The target is D-aminoacyl-tRNA deacylase from Persephonella marina, and the binder is a nanobody.

Target sequence: MIAVIQRVNRSYVEVDGKVVGEIGKGLNILLGVVKGDTEEDIDKLIKKIPFLRIFEDENGKMNLSVIDIKGEALVISQFTLAGSVKKGRRPSFDNAEEPERAKELYQRFVERLSEYIPVKTGVFAAHMKVFIENDGPVTFIIDSKAL

Starting nanobody, numbered sequentially along the chain: QVQLVESGGGLVQAGGSLRLSCAASGRTRNLQLMGWFRQAPGKEREIVGAIRLSDRSTYYADSVRGRVTISRDYAQNTVYLQMNSLKPEDTAVYYCAATYANNNIYYLYEGQFFYWGQGTQVTVSS

In silico complex, binder last:
Amino acid sequence: MIAVIQRVNRSYVEVDGKVVGEIGKGLNILLGVVKGDTEEDIDKLIKKIPFLRIFEDENGKMNLSVIDIKGEALVISQFTLAGSVKKGRRPSFDNAEEPERAKELYQRFVERLSEYIPVKTGVFAAHMKVFIENDGPVTFIIDSKAL
Amino acid sequence: QVQLVESGGGLVQAGGSLRLSCAASGRTRNLQLMGWFRQAPGKEREIVGAIRLSDRSTYYADSVRGRVTISRDYAQNTVYLQMNSLKPEDTAVYYCAATYANNNIYYLYEGQFFYWGQGTQVTVSS
């Protein structure tokens, strides 16, 4: 399971010209579900993400987690994170999980993360415009299989 | 792993009232929103309204505003839809839905709800 995590001052998602999810200071999370992902992959991500020390303290040092700052998460499904361009210029998505299983694991991830911080979402498999005010910038890619 | 069970549907005369119930069971502790949706024959499923479980703030669609009330029985994990002044156009299957997402209740899509009941038929005769 792949998460792209960005520190934001603001992030929001539009569907059909309407803002359906919006956060202030916190994390924008793009989540890709890979074939063979399970609850174990969610566990590995949840042990890390809410506790990442990527917010600045009073001395300007990255010592605070999203929990410490009482921040929020915007969680967006992004199947293209399972994509590959290793074999030409046309992306391959053969490693992306099938939509119903991917939706189930995405929803389980949101459930688990909501135990720590407020979570907002887009609309699964919709055409979305995601607006990300990356603060820093600060971006991390976490692969549950590499943990 | 939330199960939602609707009850209270049936046949009612125009101008009448019904109270629908949605009992939630399973992993309900961190549910944030519950909503009511309806689908009339040959139409798309539409939101009727929603409640934020933490503070009981509510949203109602314009088509039902002033005629419906959503309430929560905190002790029983049950959400109610009180419908008054029913019209034949209120005839639909009514669905209860729930989510862990803490989105704004004024801009909800059905795709933000994770769990759905089987639905209950409401029929309003003229």

Structures and outcomes alike are computed here, not measured: each verdict on binding is a prediction that rests on a modelled interface.

The first mutant carries a single substitution in the binder's third CDR loop (CDR3), Asn102 to Leu, and it is a far poorer predicted binder than the starting design, which therefore remains the template. In the template, the backbone of Asn102 hydrogen-bonds with the backbone of the target's Val119, in a strand. Leu102 keeps that bond, since it does not depend on the side chain. Nearby, the binder's Asn103 gains a hydrogen bond to the target's Thr121 but no longer rests against Lys120. These small shifts do not account for so large a drop. One may infer only that a greasy side chain is a poor replacement for the polar amide here.

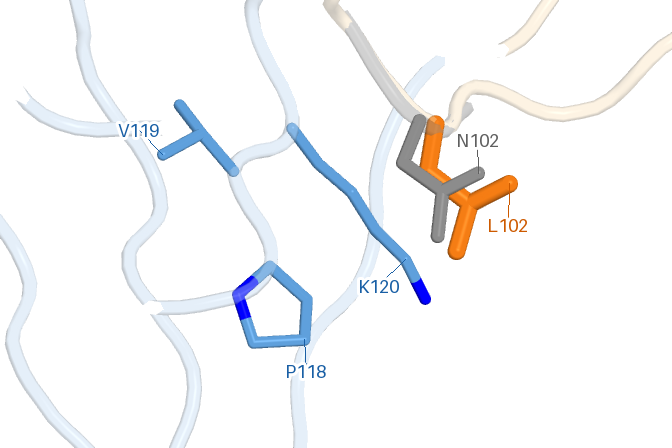
Close-up of Asn102 to Leu, with the old side chain in gray, the new one in orange and the target's Pro118, Val119 and Lys120 in blue. Only one of the repeated predictions is pictured each time, with dashes for its possible hydrogen bonds; a bond that most other predictions lack is treated as absent in the text.

The next substitution, Tyr100 to Phe, also lies in CDR3, and this mutant is predicted to bind better than the starting design, so it becomes the new template. Tyr100 lies against the target's Glu111, on a helix, and hydrogen-bonds to it. Phe100 has the same ring without the hydroxyl, so the hydrogen bond goes while the ring stays in contact with Glu111. A plausible inference is that the hydroxyl's bond did not repay the cost of taking a polar group out of water.

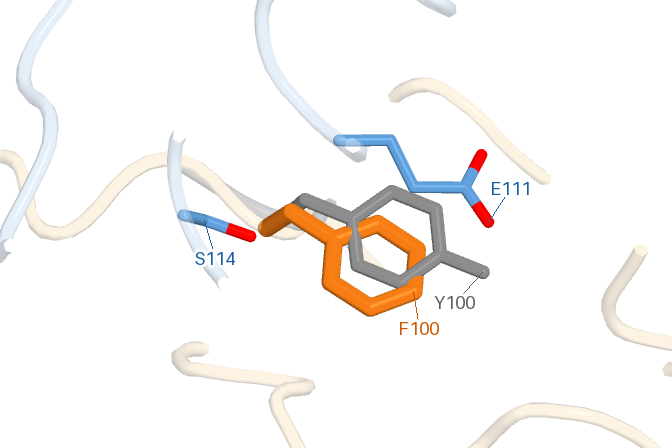
Close-up of Tyr100 to Phe, with the target's Glu111 and Ser114.

Two substitutions come together in the next mutant: Asn30 to Thr, in the first CDR loop (CDR1), and Phe113 to Asn, in CDR3. Predicted binding is reduced, and the template stands. Residue 30 sits at the edge of the target's Ser114 and Glu115 both before and after. Position 113 changes more. Phe113 only grazes the target's Gln107, whereas Asn113 hydrogen-bonds to Gln107 and lies against both it and Val110. Yet the neighboring Phe114 of the binder loses its own contacts with those same two residues, and Tyr109 loses a hydrogen bond to the target's Asp16. The binder's Arg27 does gain a salt bridge with Glu111. It may be that a polar contact at 113 is a poor trade for the aromatic one at 114, although the pair of edits cannot be separated.

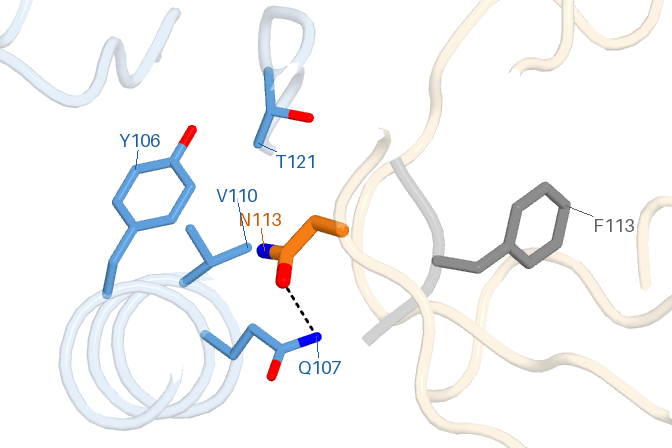
Close-up of Phe113 to Asn, with the old binder laid onto the new pose and the target's Tyr106, Gln107, Val110 and Thr121 shown.

Asn103 to Gly and Tyr109 to Ala, both in CDR3, are made together, and the double mutant falls far behind in the prediction; the template is kept. The side chain of Asn103 hydrogen-bonds to the backbone of the target's Val20 and Thr121 and rests on Lys120. Glycine has no side chain with which to do any of this. Tyr109 lies across the target's Val15, Val20 and Val123 and hydrogen-bonds to Asp16, while Ala109 is left with only slight contact with the latter two valines. The simplest inference is that too much side chain has been removed, but how the loss divides between the two positions is unknown.

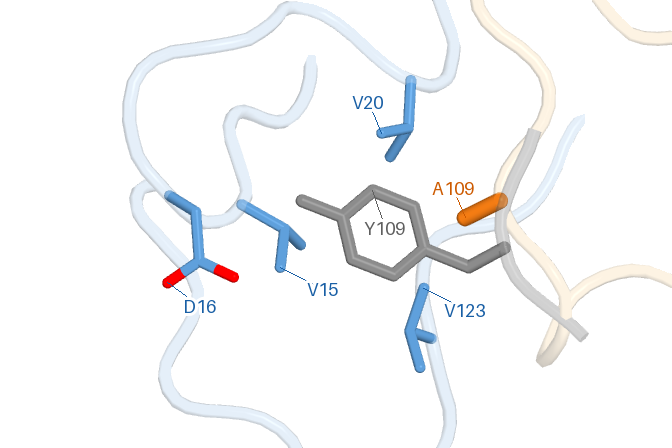
Close-up of Tyr109 to Ala, with the target's Val15, Asp16, Val20 and Val123.

Phe114 to Trp, again in CDR3, tests a larger aromatic, and the mutant is a poorer predicted binder, leaving the template in place. Phe114 sits against the target's Gln107 and Val110, on a helix, and Trp114 touches the same two residues. The changes appear elsewhere in the loop: the binder's Tyr107 leaves the target's Lys18, and its Gln112 leaves Val123. Perhaps the bulkier ring fits only at the expense of its neighbors.

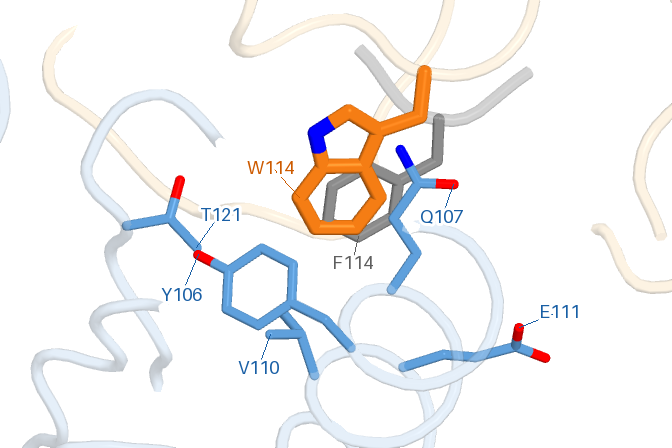
Close-up of Phe114 to Trp, with the target's Tyr106, Gln107, Val110, Glu111 and Thr121.

Next, Asn102 to Gln is combined with Asn104 to Ile, and the pair is predicted to diminish binding greatly; the template does not change. Gln102 keeps the backbone hydrogen bond with Val119, and its longer side chain now reaches the target's Pro118 and Lys120. Ile104 settles against Val19, where Asn104 had only slight contact with Val20. Contacts are gained at both sites, so the contact list does not explain the result, nor can it say which substitution is responsible.

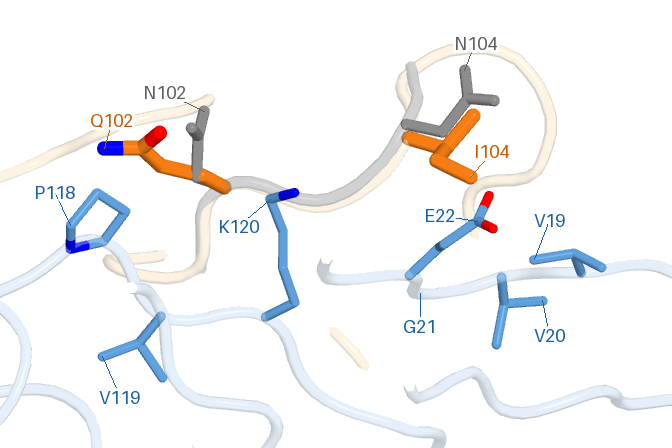
Close-up of Asn102 to Gln and Asn104 to Ile, with the target's Val19, Val20, Gly21, Glu22, Pro118, Val119 and Lys120.

Tyr109 to Phe and Phe114 to Val make up another CDR3 double mutant. It is predicted to bind far worse, and the template is retained. Phe109 still covers Val15, Val20 and Val123 but gives up the hydrogen bond to Asp16. Val114 keeps its contact with Gln107 and loses the one with Val110. A smaller, non-aromatic side chain at 114 probably covers less of the helix, though the change at 109 may contribute as well.

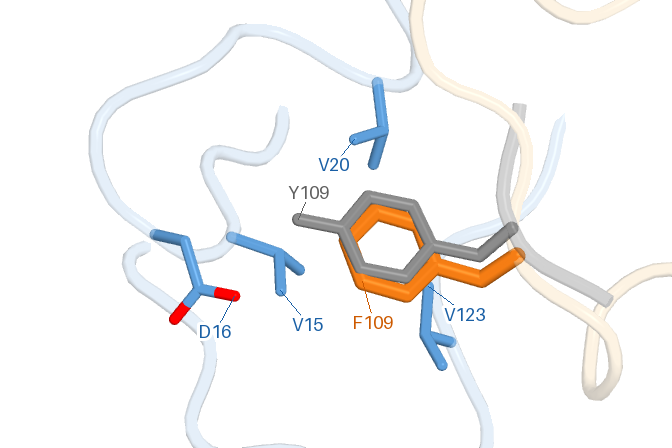
Close-up of Tyr109 to Phe, with the target's Val15, Asp16, Val20 and Val123.

With Tyr107 to Ser and Phe113 to Leu, both in CDR3, predicted binding is essentially unchanged, and the template is not replaced. Tyr107 rests on the target's Lys18; the much smaller Ser107 merely brushes Val19. Leu113, like Phe113 before it, has only marginal contact with Gln107. Meanwhile Arg27 gains a salt bridge with Glu111, and Asn103 a hydrogen bond to Thr121. These gains may offset the lost contact at Lys18, which would suggest that Tyr107 contributes little.

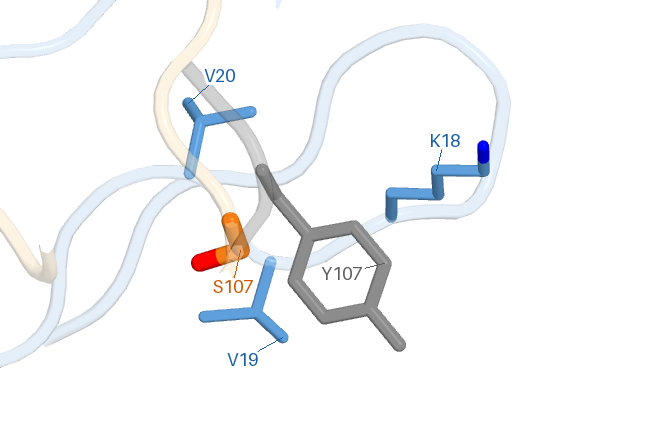
Close-up of Tyr107 to Ser, with the target's Lys18, Val19 and Val20.

Tyr109 to Trp is paired with Phe114 to Asp, and this mutant comes out far behind in the prediction, so the template holds. Trp109 lies against Val15, Asp16, Val20 and Val123, at least as broad a contact as before. Asp114 still touches Gln107 but not Val110. Asn103 also loses its hydrogen bond to the backbone of Val20 and its contact with Lys120, while gaining a bond to Thr121. A charged, short side chain is a likely misfit beside Val110, but again the two substitutions cannot be told apart.

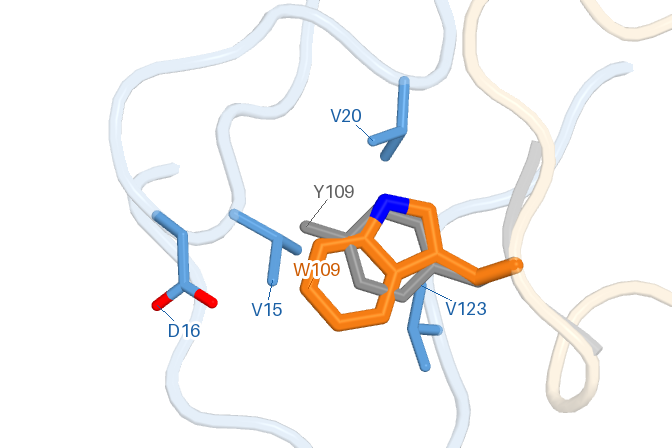
Close-up of Tyr109 to Trp, with the target's Val15, Asp16, Val20 and Val123.

Ala101 to His, in CDR3, is predicted to diminish binding, and the template stays. Ala101 sits lightly beside the target's Val119 and Thr121, and His101 makes fuller contact with Thr121. The binder's Arg27 also moves away from the target's Arg108, which should if anything ease a repulsion between like charges. The contacts therefore leave the result unexplained; the larger, more polar ring may simply suit this spot less well than a small methyl group.

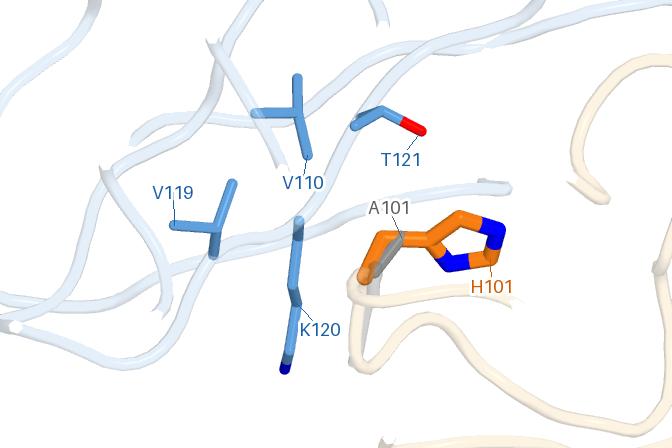
Close-up of Ala101 to His, with the target's Val110, Val119, Lys120 and Thr121.

Position 100 is revisited with Phe100 to Lys, and the mutant is predicted to bind worse than the template, which is kept. Lys100 still lies against Glu111 and adds a salt bridge with it, the opposite charges being well matched. The inference is that this attraction does not make up for losing the flat, nonpolar ring, much as the tyrosine's hydrogen bond to the same glutamate proved dispensable.

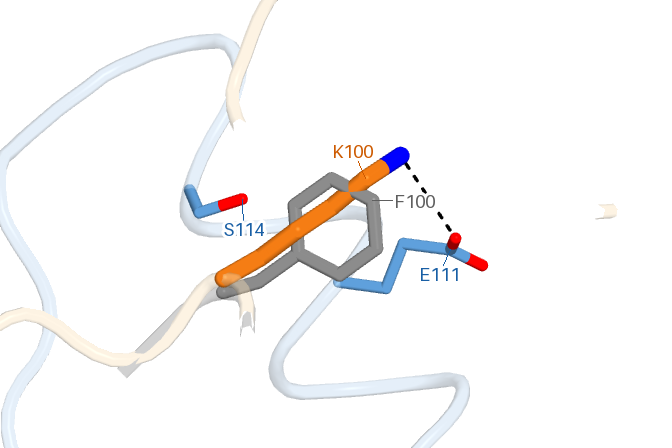
Close-up of Phe100 to Lys, with the target's Glu111 and Ser114.

Tyr109 to Ile and Gln112 to Ile are made together in CDR3, and this double mutant is a better predicted binder, so it becomes the new template. Ile109 keeps its contact with Val20 and Val123 but gives up Val15 and the hydrogen bond to Asp16. Gln112 had hydrogen-bonded to the backbone of Val20 and Thr121 and rested on Val123; Ile112 sits only lightly near Val20, Thr121 and Gly122. Elsewhere, Arg27 now lies against Arg108 and forms a salt bridge with Glu111, while Tyr107 leaves Lys18 and the binder's Tyr115 loses a hydrogen bond to Glu111. Aliphatic side chains probably suit a surface rich in valine, but the gain belongs to the pair, not to either substitution alone.

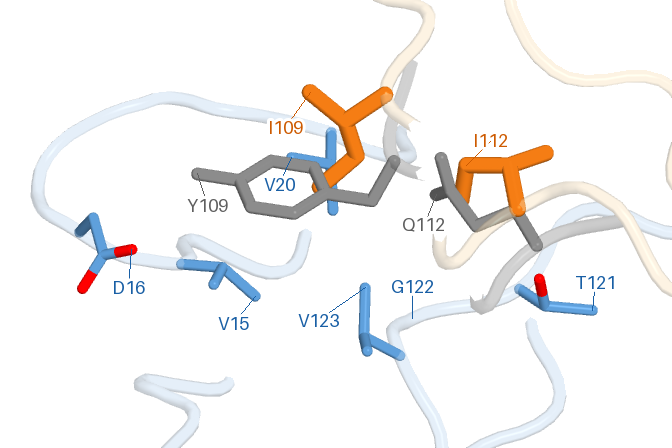
Close-up of Tyr109 to Ile and Gln112 to Ile, with the target's Val15, Asp16, Val20, Thr121, Gly122 and Val123.

Ile112 to Phe enlarges the side chain at 112, and predicted binding is reduced; the template remains. Phe112 makes more local contact than Ile112, lying against Val20, Gly122 and Val123. In exchange, Arg27 loses both its contact with Arg108 and its salt bridge with Glu111, and Ala101 its contact with Thr121, although Tyr115 regains a hydrogen bond to Glu111. The added bulk may cost more around it than it earns on the spot.

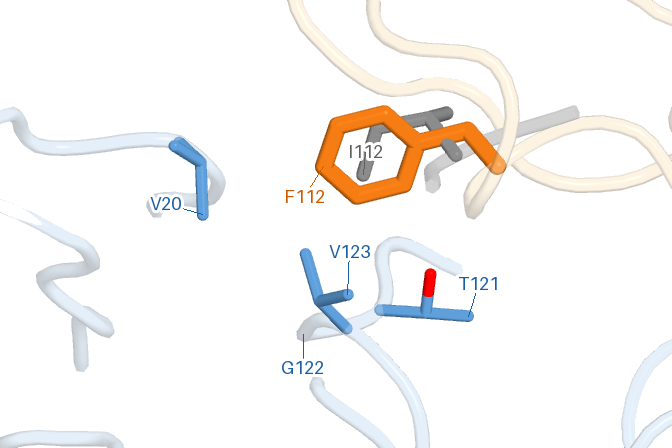
Close-up of Ile112 to Phe, with the target's Val20, Thr121, Gly122 and Val123.

At the same position, Ile112 to Arg gives a mutant that is predicted to bind far worse, and the template is unchanged. Arg112 hydrogen-bonds to the backbone of Val20 and to Thr121. The losses at Arg27 and Ala101 are the same as with Phe112, as is the bond regained by Tyr115. A likely reason for the larger drop is that a positive charge is costly to strip of water beside valines.

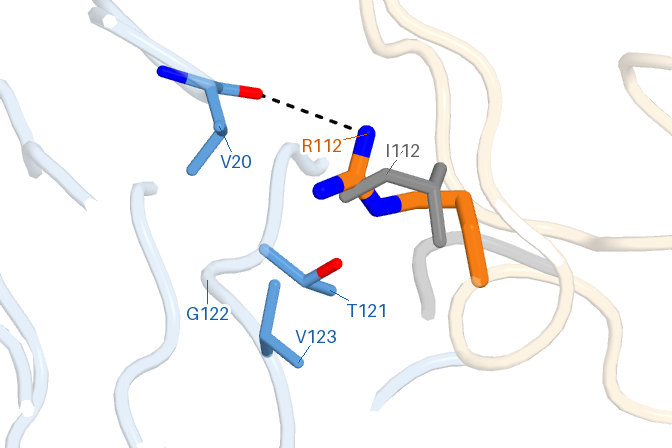
Close-up of Ile112 to Arg, with the target's Val20, Thr121, Gly122 and Val123.

Tyr107 to Gln, in CDR3, is predicted to boost binding, and the mutant replaces the template. In the template Tyr107 has only slight contact with the target's Val19 and Val20, whereas Gln107 of the binder lies firmly against Val19. Perhaps the slimmer, flexible side chain settles on the strand more easily than the broad ring.

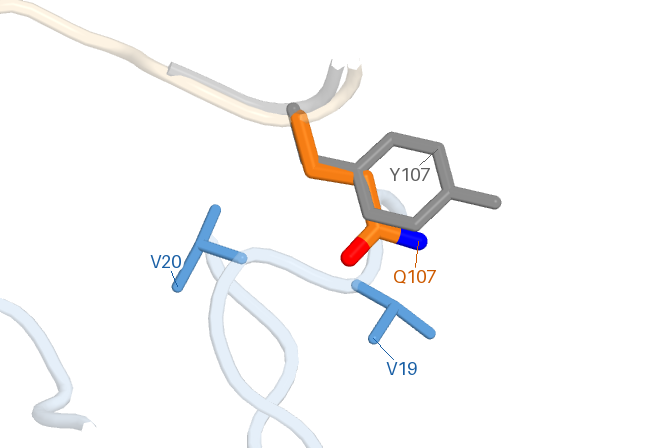
Close-up of Tyr107 to Gln, with the target's Val19 and Val20.

This last mutant is the best design overall, and its predicted binding is far better than that of the starting nanobody. It carries Tyr100 to Phe, Tyr107 to Gln, Tyr109 to Ile and Gln112 to Ile.

Best design: QVQLVESGGGLVQAGGSLRLSCAASGRTRNLQLMGWFRQAPGKEREIVGAIRLSDRSTYYADSVRGRVTISRDYAQNTVYLQMNSLKPEDTAVYYCAATFANNNIYQLIEGIFFYWGQGTQVTVSS

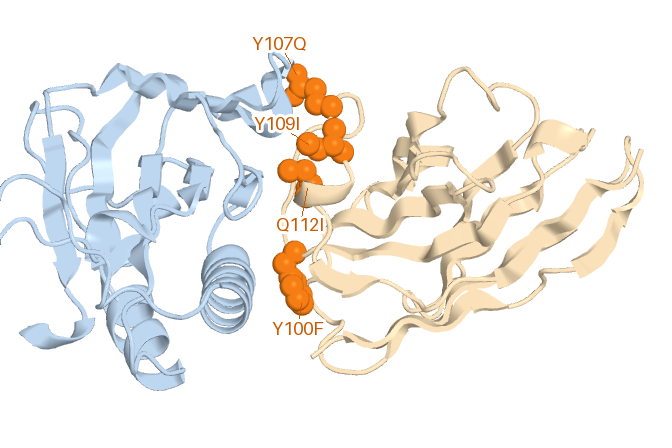
The whole final complex, with the target in pale blue, the binder in pale orange and the side chains that differ from the start as orange spheres.

For this target, the predictions favor a CDR3 that lies along the strand residues Val19 to Gly21 and Val119 to Thr121 and reaches the helix bearing Gln107, Val110 and Glu111. Position 100 wants a nonpolar aromatic: Phe is preferred to both Tyr and Lys, even though each of those bonds to Glu111. Position 114 is best left as Phe, since Trp alone is worse, and Val and Asp each appear in much poorer pairs. Position 112 favors Ile over the bulkier Phe and, above all, over the charged Arg. Ile at 109 is supported only alongside Ile112, while Ala, Phe and Trp there all occur in failing pairs.

Gln suits position 107, and a small Ala suits 101. Asn102 is best kept, as Leu is far worse and Gln fares no better in a pair. Asn103 is worth keeping for its hydrogen bonds to the strand backbone, though its loss was tested only together with that of Tyr109. In CDR1, Arg27 can pair with Glu111 but was never varied. The broad caution is that an added hydrogen bond, salt bridge or contact does not ensure better predicted binding: what the new side chain displaces, and how well it suits its surroundings, matter as much.